The site on this target, a Chlorovirus protein disulphide isomerase with a heme binding site, posed a problem of mixed chemistry. Aromatic side chains lay beside acidic ones and among loops with accessible backbone, so a binder had to cover greasy surface while accommodating polar groups. The binder was a 65-residue minibinder. Every structure and every effect on binding described here came from computation, not experiment.

Target sequence: MSREHESFKGFVPFRRDIKLPSVLFCKWDNCGHCHQTAPAMKKVQAVLKNEMPVYVVDAEKNSKIIEALKVNGFPEIIVVDKNRRVHKFNGPREANKIVQFIRQYK

Starting binder sequence: MPRIIPNSPEDYLRFYRELYRIAVRIGPRVAREARRMIRRILRRGITSPIDAWRLYRFVKRRRAQ

Here is the predicted structure of the unmutated complex.
């Protein structure tokens, strides 16, 4: 079984009718840092369970969305706020730092 | 399609080389565009996941046609 399948199990797949605000975890299976970041994002999802949904955006299945979001690298961690504004996380990929960032945009 | 998960610069170079070989098998127009894309990547820096993804996507789509 491919390692990318195991790393990203347990996330809600991206769909066009996402709830807002929400978190987008943009990943590509051929990106090592995406696999390394997935455990932190599982913790983020657990912490935010009743606050804000986390969607995984697979770059092979959602190439148009990756381009529309102006993703410049992988992984990319994004908050889409109530006004549909995109906010990209630029800090250390640790669960507590990511949650702190996300909560700015509730 | 390449199945490695690139991490080191050497992995990325191997990844691009494999993609170029596939592009050559598809045809000369695809090979020319893949080579152009690889040149741009190498000028900007070898370890760019977004650039690697764009090249991968280009080759994969042309292979499927």
């Amino acid at each position: 079984m491919s390692r990318e399948h195991e790393s990203f199990k347990g996330f809600v797949p991206f769909r066009r009718d996402i709830k807002l605000p929400s978190v987008l975890f943009c990943k590509w299976d051929n990106c090592g840092h995406c696999h390394q970041t997935a455990p932190a994002m599982k913790k983020v999802q657990a912490v935010l369970k009743n606050e804000m949904p986390v969607y995984v955006v697979d770059a092979e299945k959602n190439s148009k969305i990756i381009e529309a979001l102006k993703v410049n690298g992988f992984p990319e961690i994004i908050v889409v706020d109530k006004n549909r504004r995109v906010h990209k996380f630029n800090g250390p990929r640790e669960a507590n730092k990511i949650v702190q960032f996300i909560r700015q945009y509730k | 399609m390449p199945r490695i998960i690139p991490n080191s610069p050497e992995d990325y170079l191997r990844f691009y080389r494999e993609l170029y070989r596939i592009a050559v098998r598809i045809g000369p127009r695809v090979a020319r565009e893949a080579r152009r894309m690889i040149r741009r990547i190498l000028r900007r820096g070898i370890t760019s996941p977004i650039d690697a993804w764009r090249l991968y996507r280009f080759v994969k789509r042309r292979r499927a046609q």

In the starting model, the binder's third helix supplied most of the interface. Its W53 lay among target W28, A59, S63, I66, E67 and F74 and hydrogen-bonded to the A59 backbone. Binder P49 and I50 met target F74, binder A52 and Y56 touched target W28, and binder R57 and K60 paired with target E67 and E60, respectively. The binder's N-terminal loop ran past target N30, which F15 of the binder's first helix also reached.

With A52Y and W53Y in place, the first design was predicted to bind worse than the start. Binder Y53 kept the hydrogen bond to target A59 but no longer reached S63, I66 or E67. Binder Y52 extended to target N30, while binder P6 and F15 lost their contacts in that area. Crowding was a possible cause, though the paired substitutions could not be separated here.

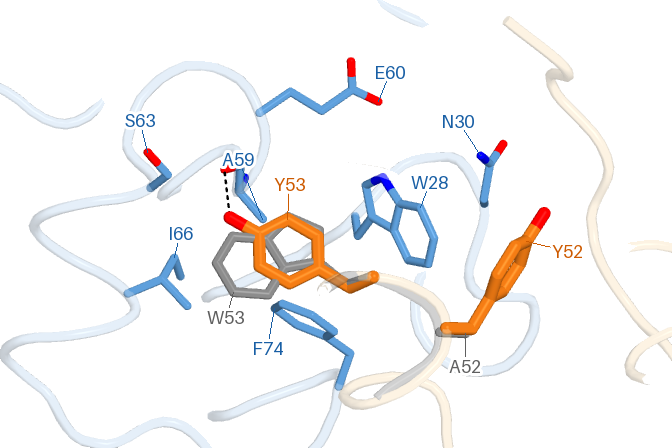
A52Y and W53Y near target W28, N30, A59 and F74, with old side chains gray, new ones orange and target residues blue. Throughout, dashed lines are the polar contacts of just the one model drawn; the discussion ignores those that don't recur across predictions.

The computed verdict on the design with W53M and R61L was an impaired binder. M53 touched target W28, A59 and E60 but gave up S63, I66, E67 and F74, and methionine had no donor for the backbone hydrogen bond. Binder R61 had only grazed the target, so the missing ring seemed the likelier cause.

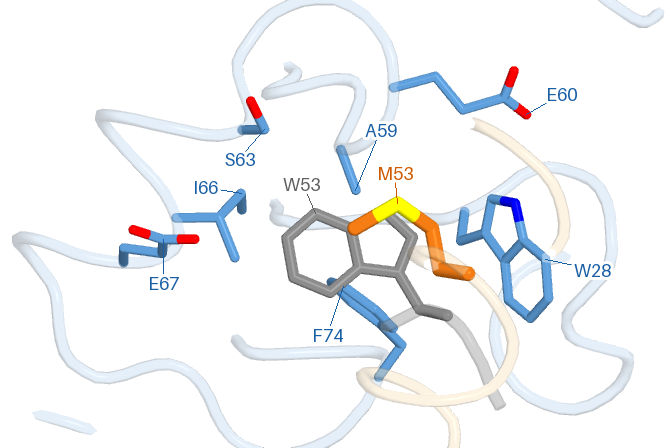
W53M among target W28, A59, E60 and F74.

Carrying I50T and A52G, the binder was expected to bind worse than the running best, still the start. The smaller, more polar T50 kept target N72 and G73 but lost the hydrophobic V71 and F74, and G52 scarcely reached target W28. Both substitutions removed nonpolar surface, which probably loosened the third helix's fit.

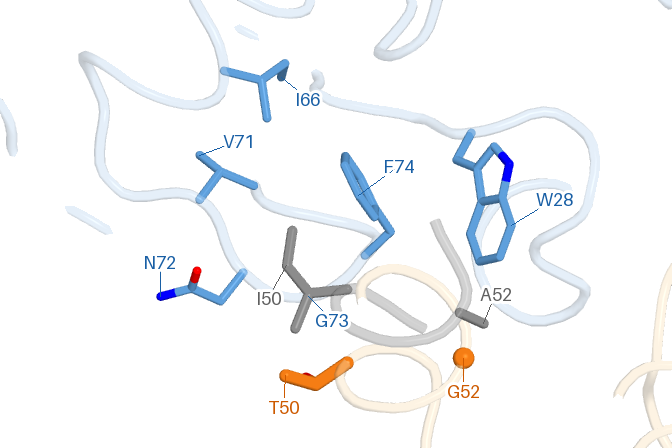
I50T and A52G with target W28, V71 and F74.

If A52Y were made alone, the model indicated, binding would probably be compromised. Tyrosine touched target W28 just as alanine had, but binder F15 lost target W28 and N30, and binder P6 lost N30. The large ring apparently displaced its neighbours without gaining a new partner.

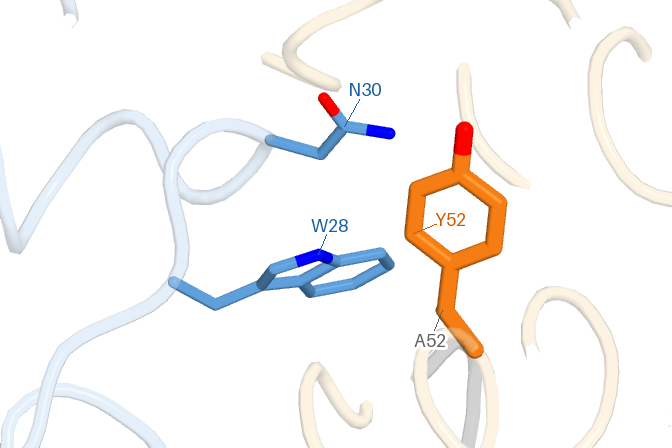
A52Y beside target W28 and N30.

Together, W53M and K60Y pushed predicted binding sharply downward. They removed the binder's broadly packed indole and the charge that had paired with target E60. The design could not be placed reliably on the target, so what the new side chains did remained unknown.

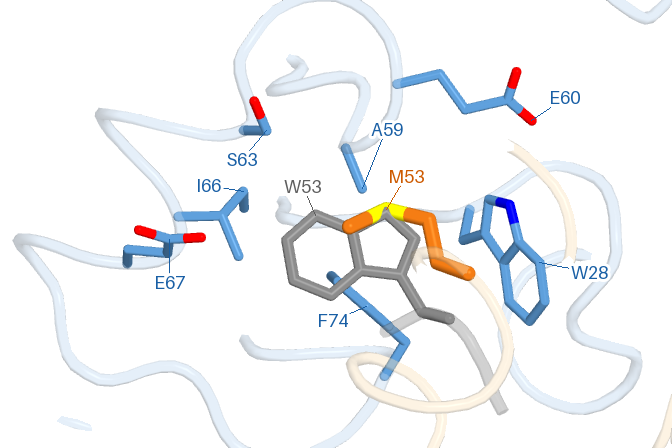
W53M with target W28, A59, I66 and F74.

Following F15W and R57Y, modelled binding was greatly reduced. Binder F15 had rested against target W28 and N30, while R57 had hydrogen-bonded to target S63 and paired with E67. The bulky replacements may have fitted poorly, but again no trustworthy arrangement emerged to explain the result.

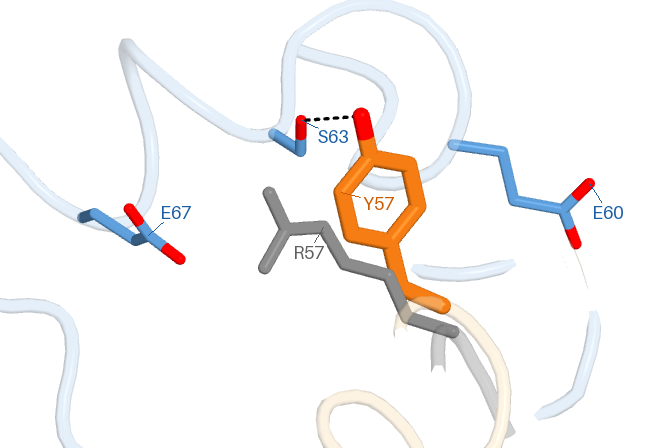
R57Y near target E60, S63 and E67.

With I5M and I50W in place, the binder was predicted to hold the target less well. M5, in the binder's loop, kept target N30 and H35 but lost C31. Binder W50 retained the isoleucine's partners and added target I66, which binder W53 then ceased to touch. The two tryptophans may have competed for space, although neither substitution was tried alone.

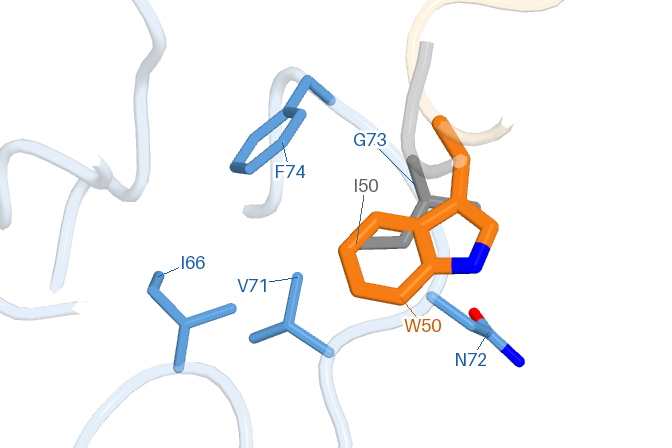
I50W beside target I66, V71 and F74.

The F15L design was judged, computationally, a roughly equivalent binder, and the start remained the running best. Leucine only brushed target W28, whereas phenylalanine had lain against both W28 and N30. That packing therefore seemed to contribute little, or was offset by a new backbone hydrogen bond from binder P2 to target N30.

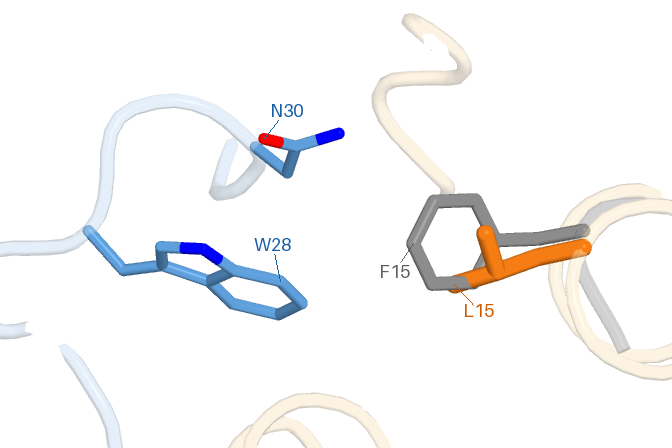
F15L next to target W28 and N30.

Carrying F15Y and R57M, the binder was predicted to bind far better than the running best, and both substitutions were carried forward. Y15 stayed against target W28 and hydrogen-bonded to N30. M57 abandoned arginine's polar links to target S63 and E67 and lay against E60. Exposed salt bridges often barely repay the cost of shedding water, so nonpolar packing along the glutamate may have served better, but this design did not divide the credit.

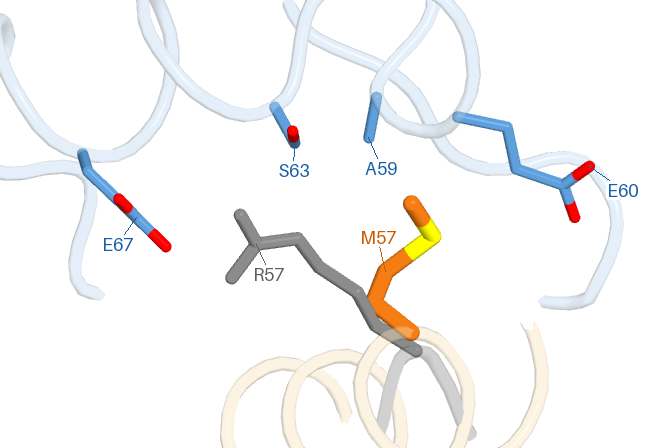
R57M among target A59, E60, S63 and E67.

If P6L were added, the calculation suggested, binding would probably be improved, and this design became the running best. Proline had hardly reached target N30. Leucine nestled against target W28 and N30, and its backbone hydrogen-bonded to those of N30 and G32. Replacing proline freed an amide NH and relaxed the binder's loop, which plausibly allowed that pairing.

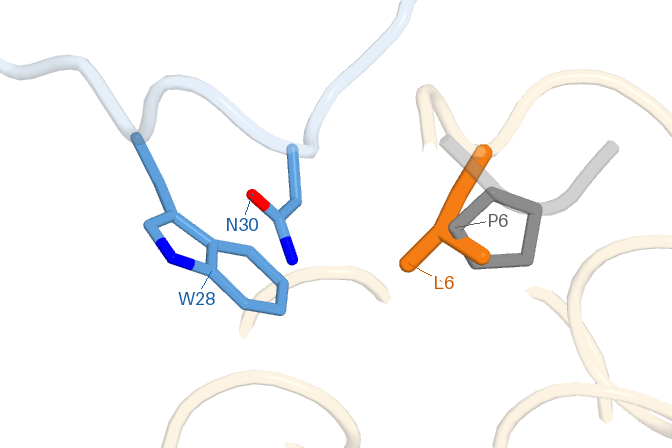
P6L beside target W28 and N30.

In combination, W53V and Y56F drove expected binding steeply downward. The short V53 reached only target W28 and A59, giving up S63, I66, E67 and F74. Binder F56 lost both the hydrogen bond to target E60 and the contact with W28. Valine's small size and modest helix propensity were reasonable suspects, though its effect was not isolated.

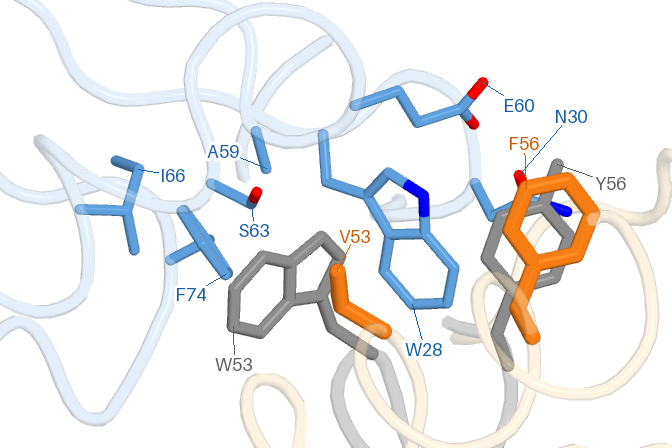
W53V and Y56F with target W28, A59, E60 and F74.

Following L6H and M57H, computed binding was much reduced. Binder H6 made no lasting contact, forfeiting leucine's packing and backbone hydrogen bonds, and binder I5 took over the pairing with target N30, as though the loop had slipped. On the third helix, H57 exchanged methionine's contact with target E60 for a hydrogen bond to S63. Either substitution could have contributed.

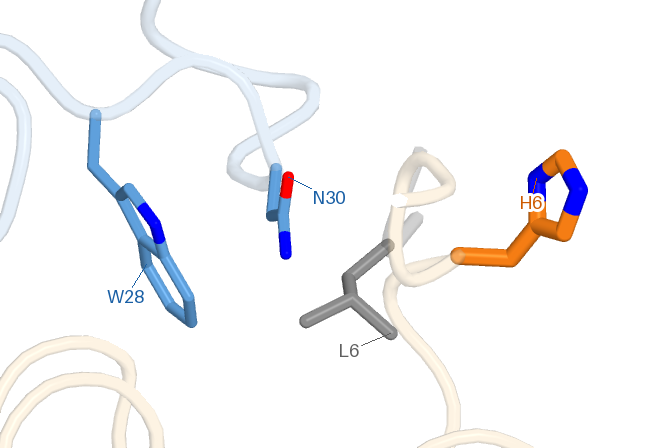
L6H near target W28 and N30.

With R3A and W53M in place, the binder was modelled as binding far worse. A3 could not keep the salt bridge that R3 made with target E60 in the running best. M53 touched target W28, A59 and F74 but missed S63, I66 and E67. Every design with this methionine had fared badly, which suggested that a flexible chain replaced the ring poorly, although it always came with a second substitution.

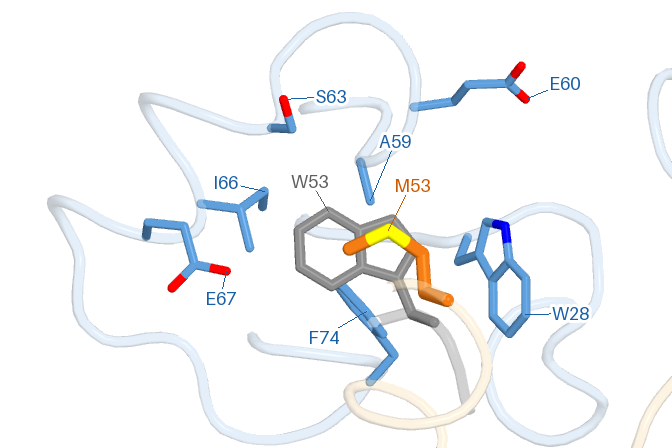
W53M amid target W28, A59, S63, I66 and F74.

For the design with Y15F and P49T, the predicted verdict was an improved binder, and it became the running best. Binder position 15 returned to phenylalanine, trading its hydrogen bond to target N30 for packing. T49 let go of target C31, stayed against F74 and gained a hydrogen bond to the F74 backbone, while binder P2 and I4 gained backbone hydrogen bonds to target N30. Threonine's new bond offered a plausible explanation, but the reversion could have shared in the gain.

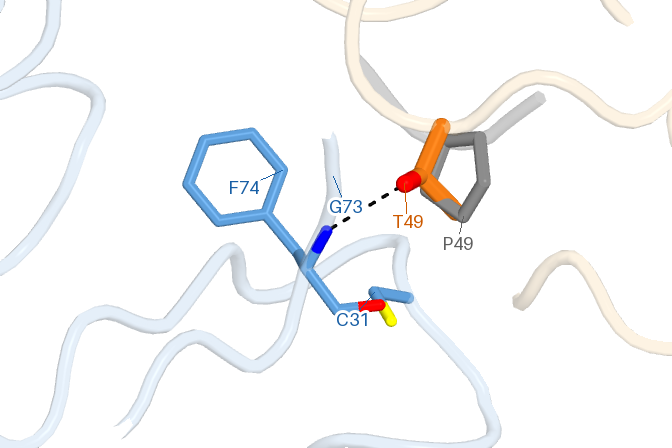
P49T beside target C31, G73 and F74.

Carrying E10A and W53Y, the binder was expected to bind much like the running best, and neither was retained. Position 10, on the binder's first helix, had no stable target contact before or after. Y53 lost target S63 and E67 but kept W28, A59, I66, F74 and the A59 backbone hydrogen bond, apparently the essential parts of tryptophan's role.

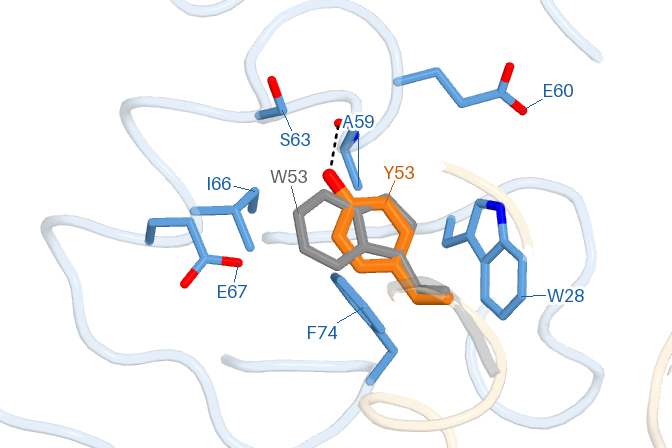
W53Y among target W28, A59, I66 and F74.

If Y56F and K60Q were made, predicted binding would be essentially untouched, so the running best stood. F56 still lay against target W28 and E60 without the hydroxyl's hydrogen bond, and binder Q60 lost lysine's salt bridge to target E60. These polar links seemed dispensable, though a new hydrogen bond from binder R3 to target N30 may have compensated.

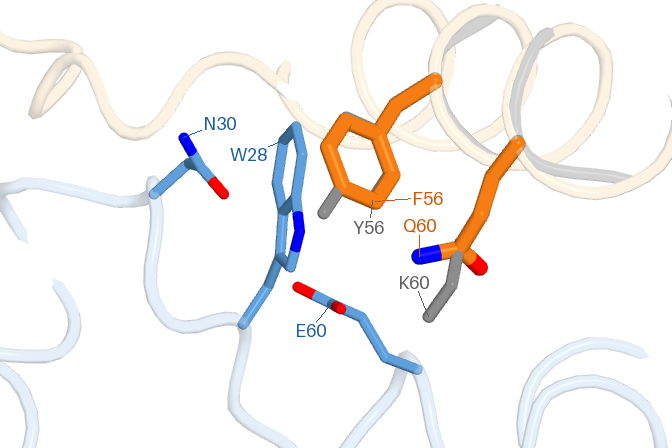
Y56F and K60Q with target W28, N30 and E60.

Basically, N7R and Y56H moved modelled binding nowhere, and they were not kept. Binder position 7 only skimmed the target near G32 with either side chain. H56 reproduced tyrosine's packing against target W28 and E60 and its hydrogen bond to E60, suggesting that several flat rings could serve there.

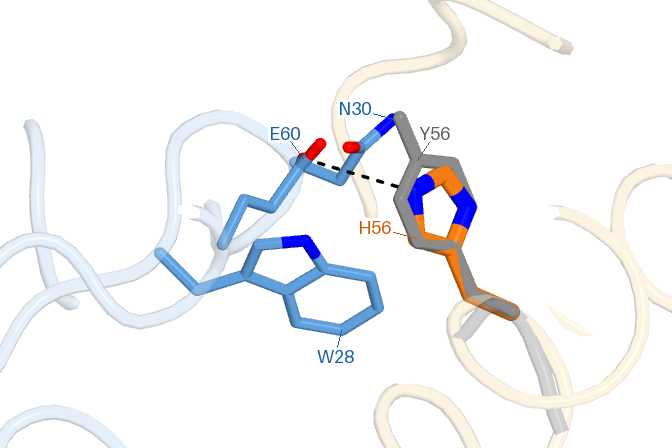
Y56H near target W28, N30 and E60.

Following L6H alone, predicted binding was reduced. Histidine again found no stable partner, and leucine's packing against target W28 and N30 vanished along with its backbone bonds to N30 and G32. Histidine also had an amide NH, so a free backbone was evidently not enough. The hydrophobic side chain probably held the binder's loop in position.

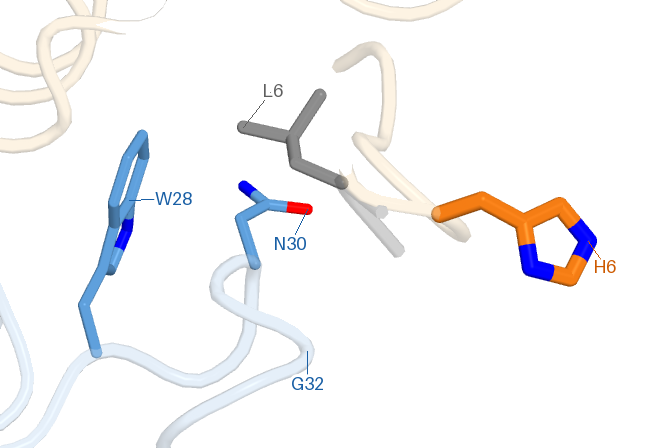
L6H with target W28, N30 and G32.

With only W53Y in place, the binder was predicted to bind about the same, and the running best kept its tryptophan. Tyrosine once more lost target S63 and E67 while preserving W28, A59, I66, F74 and the hydrogen bond to A59. In this background, an aromatic ring bearing a donor appeared sufficient.

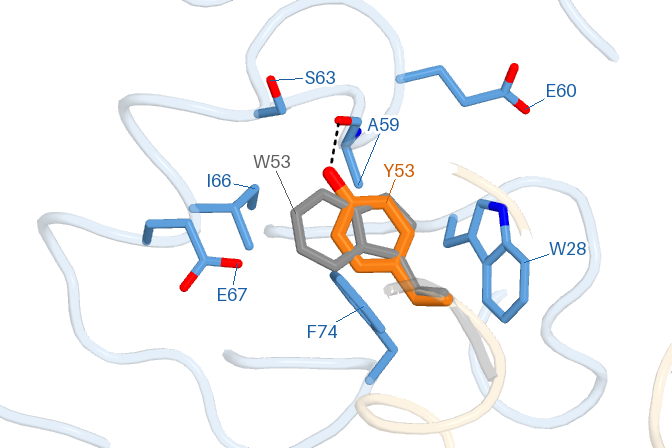
W53Y beside target W28, A59, I66 and F74.

The best design overall carried P6L, P49T and R57M, with position 15 back at phenylalanine. It was predicted to bind far better than the start, and its interface was modelled with confidence.

Final binder sequence: MPRIILNSPEDYLRFYRELYRIAVRIGPRVAREARRMIRRILRRGITSTIDAWRLYMFVKRRRAQ

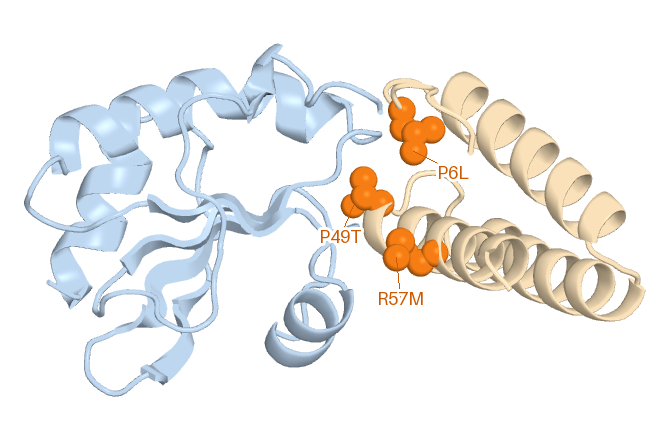
The whole final complex, with the target pale blue, the binder pale orange and side chains that differ from the start as orange spheres.

Taken together, the predictions favored a binder that surrounded target W28 and hydrogen-bonded to the nearby backbone. At binder position 53 they favored tryptophan or tyrosine, spanning target W28, I66 and F74 while bonding to A59. They preferred leucine at binder position 6, against target W28 and N30, and a small alanine at 52. On the evidence of paired substitutions, they also favored threonine at 49 for the target F74 backbone, isoleucine at 50 for target V71 and F74, and methionine at 57 along target E60.

Binder position 56 accepted tyrosine, phenylalanine or histidine, position 15 tolerated leucine, and positions 7, 10 and 60 appeared permissive. The predictions disfavored tyrosine at 52 and histidine at 6, as well as designs that put methionine or valine at 53, threonine or tryptophan at 50, or a ring at 57.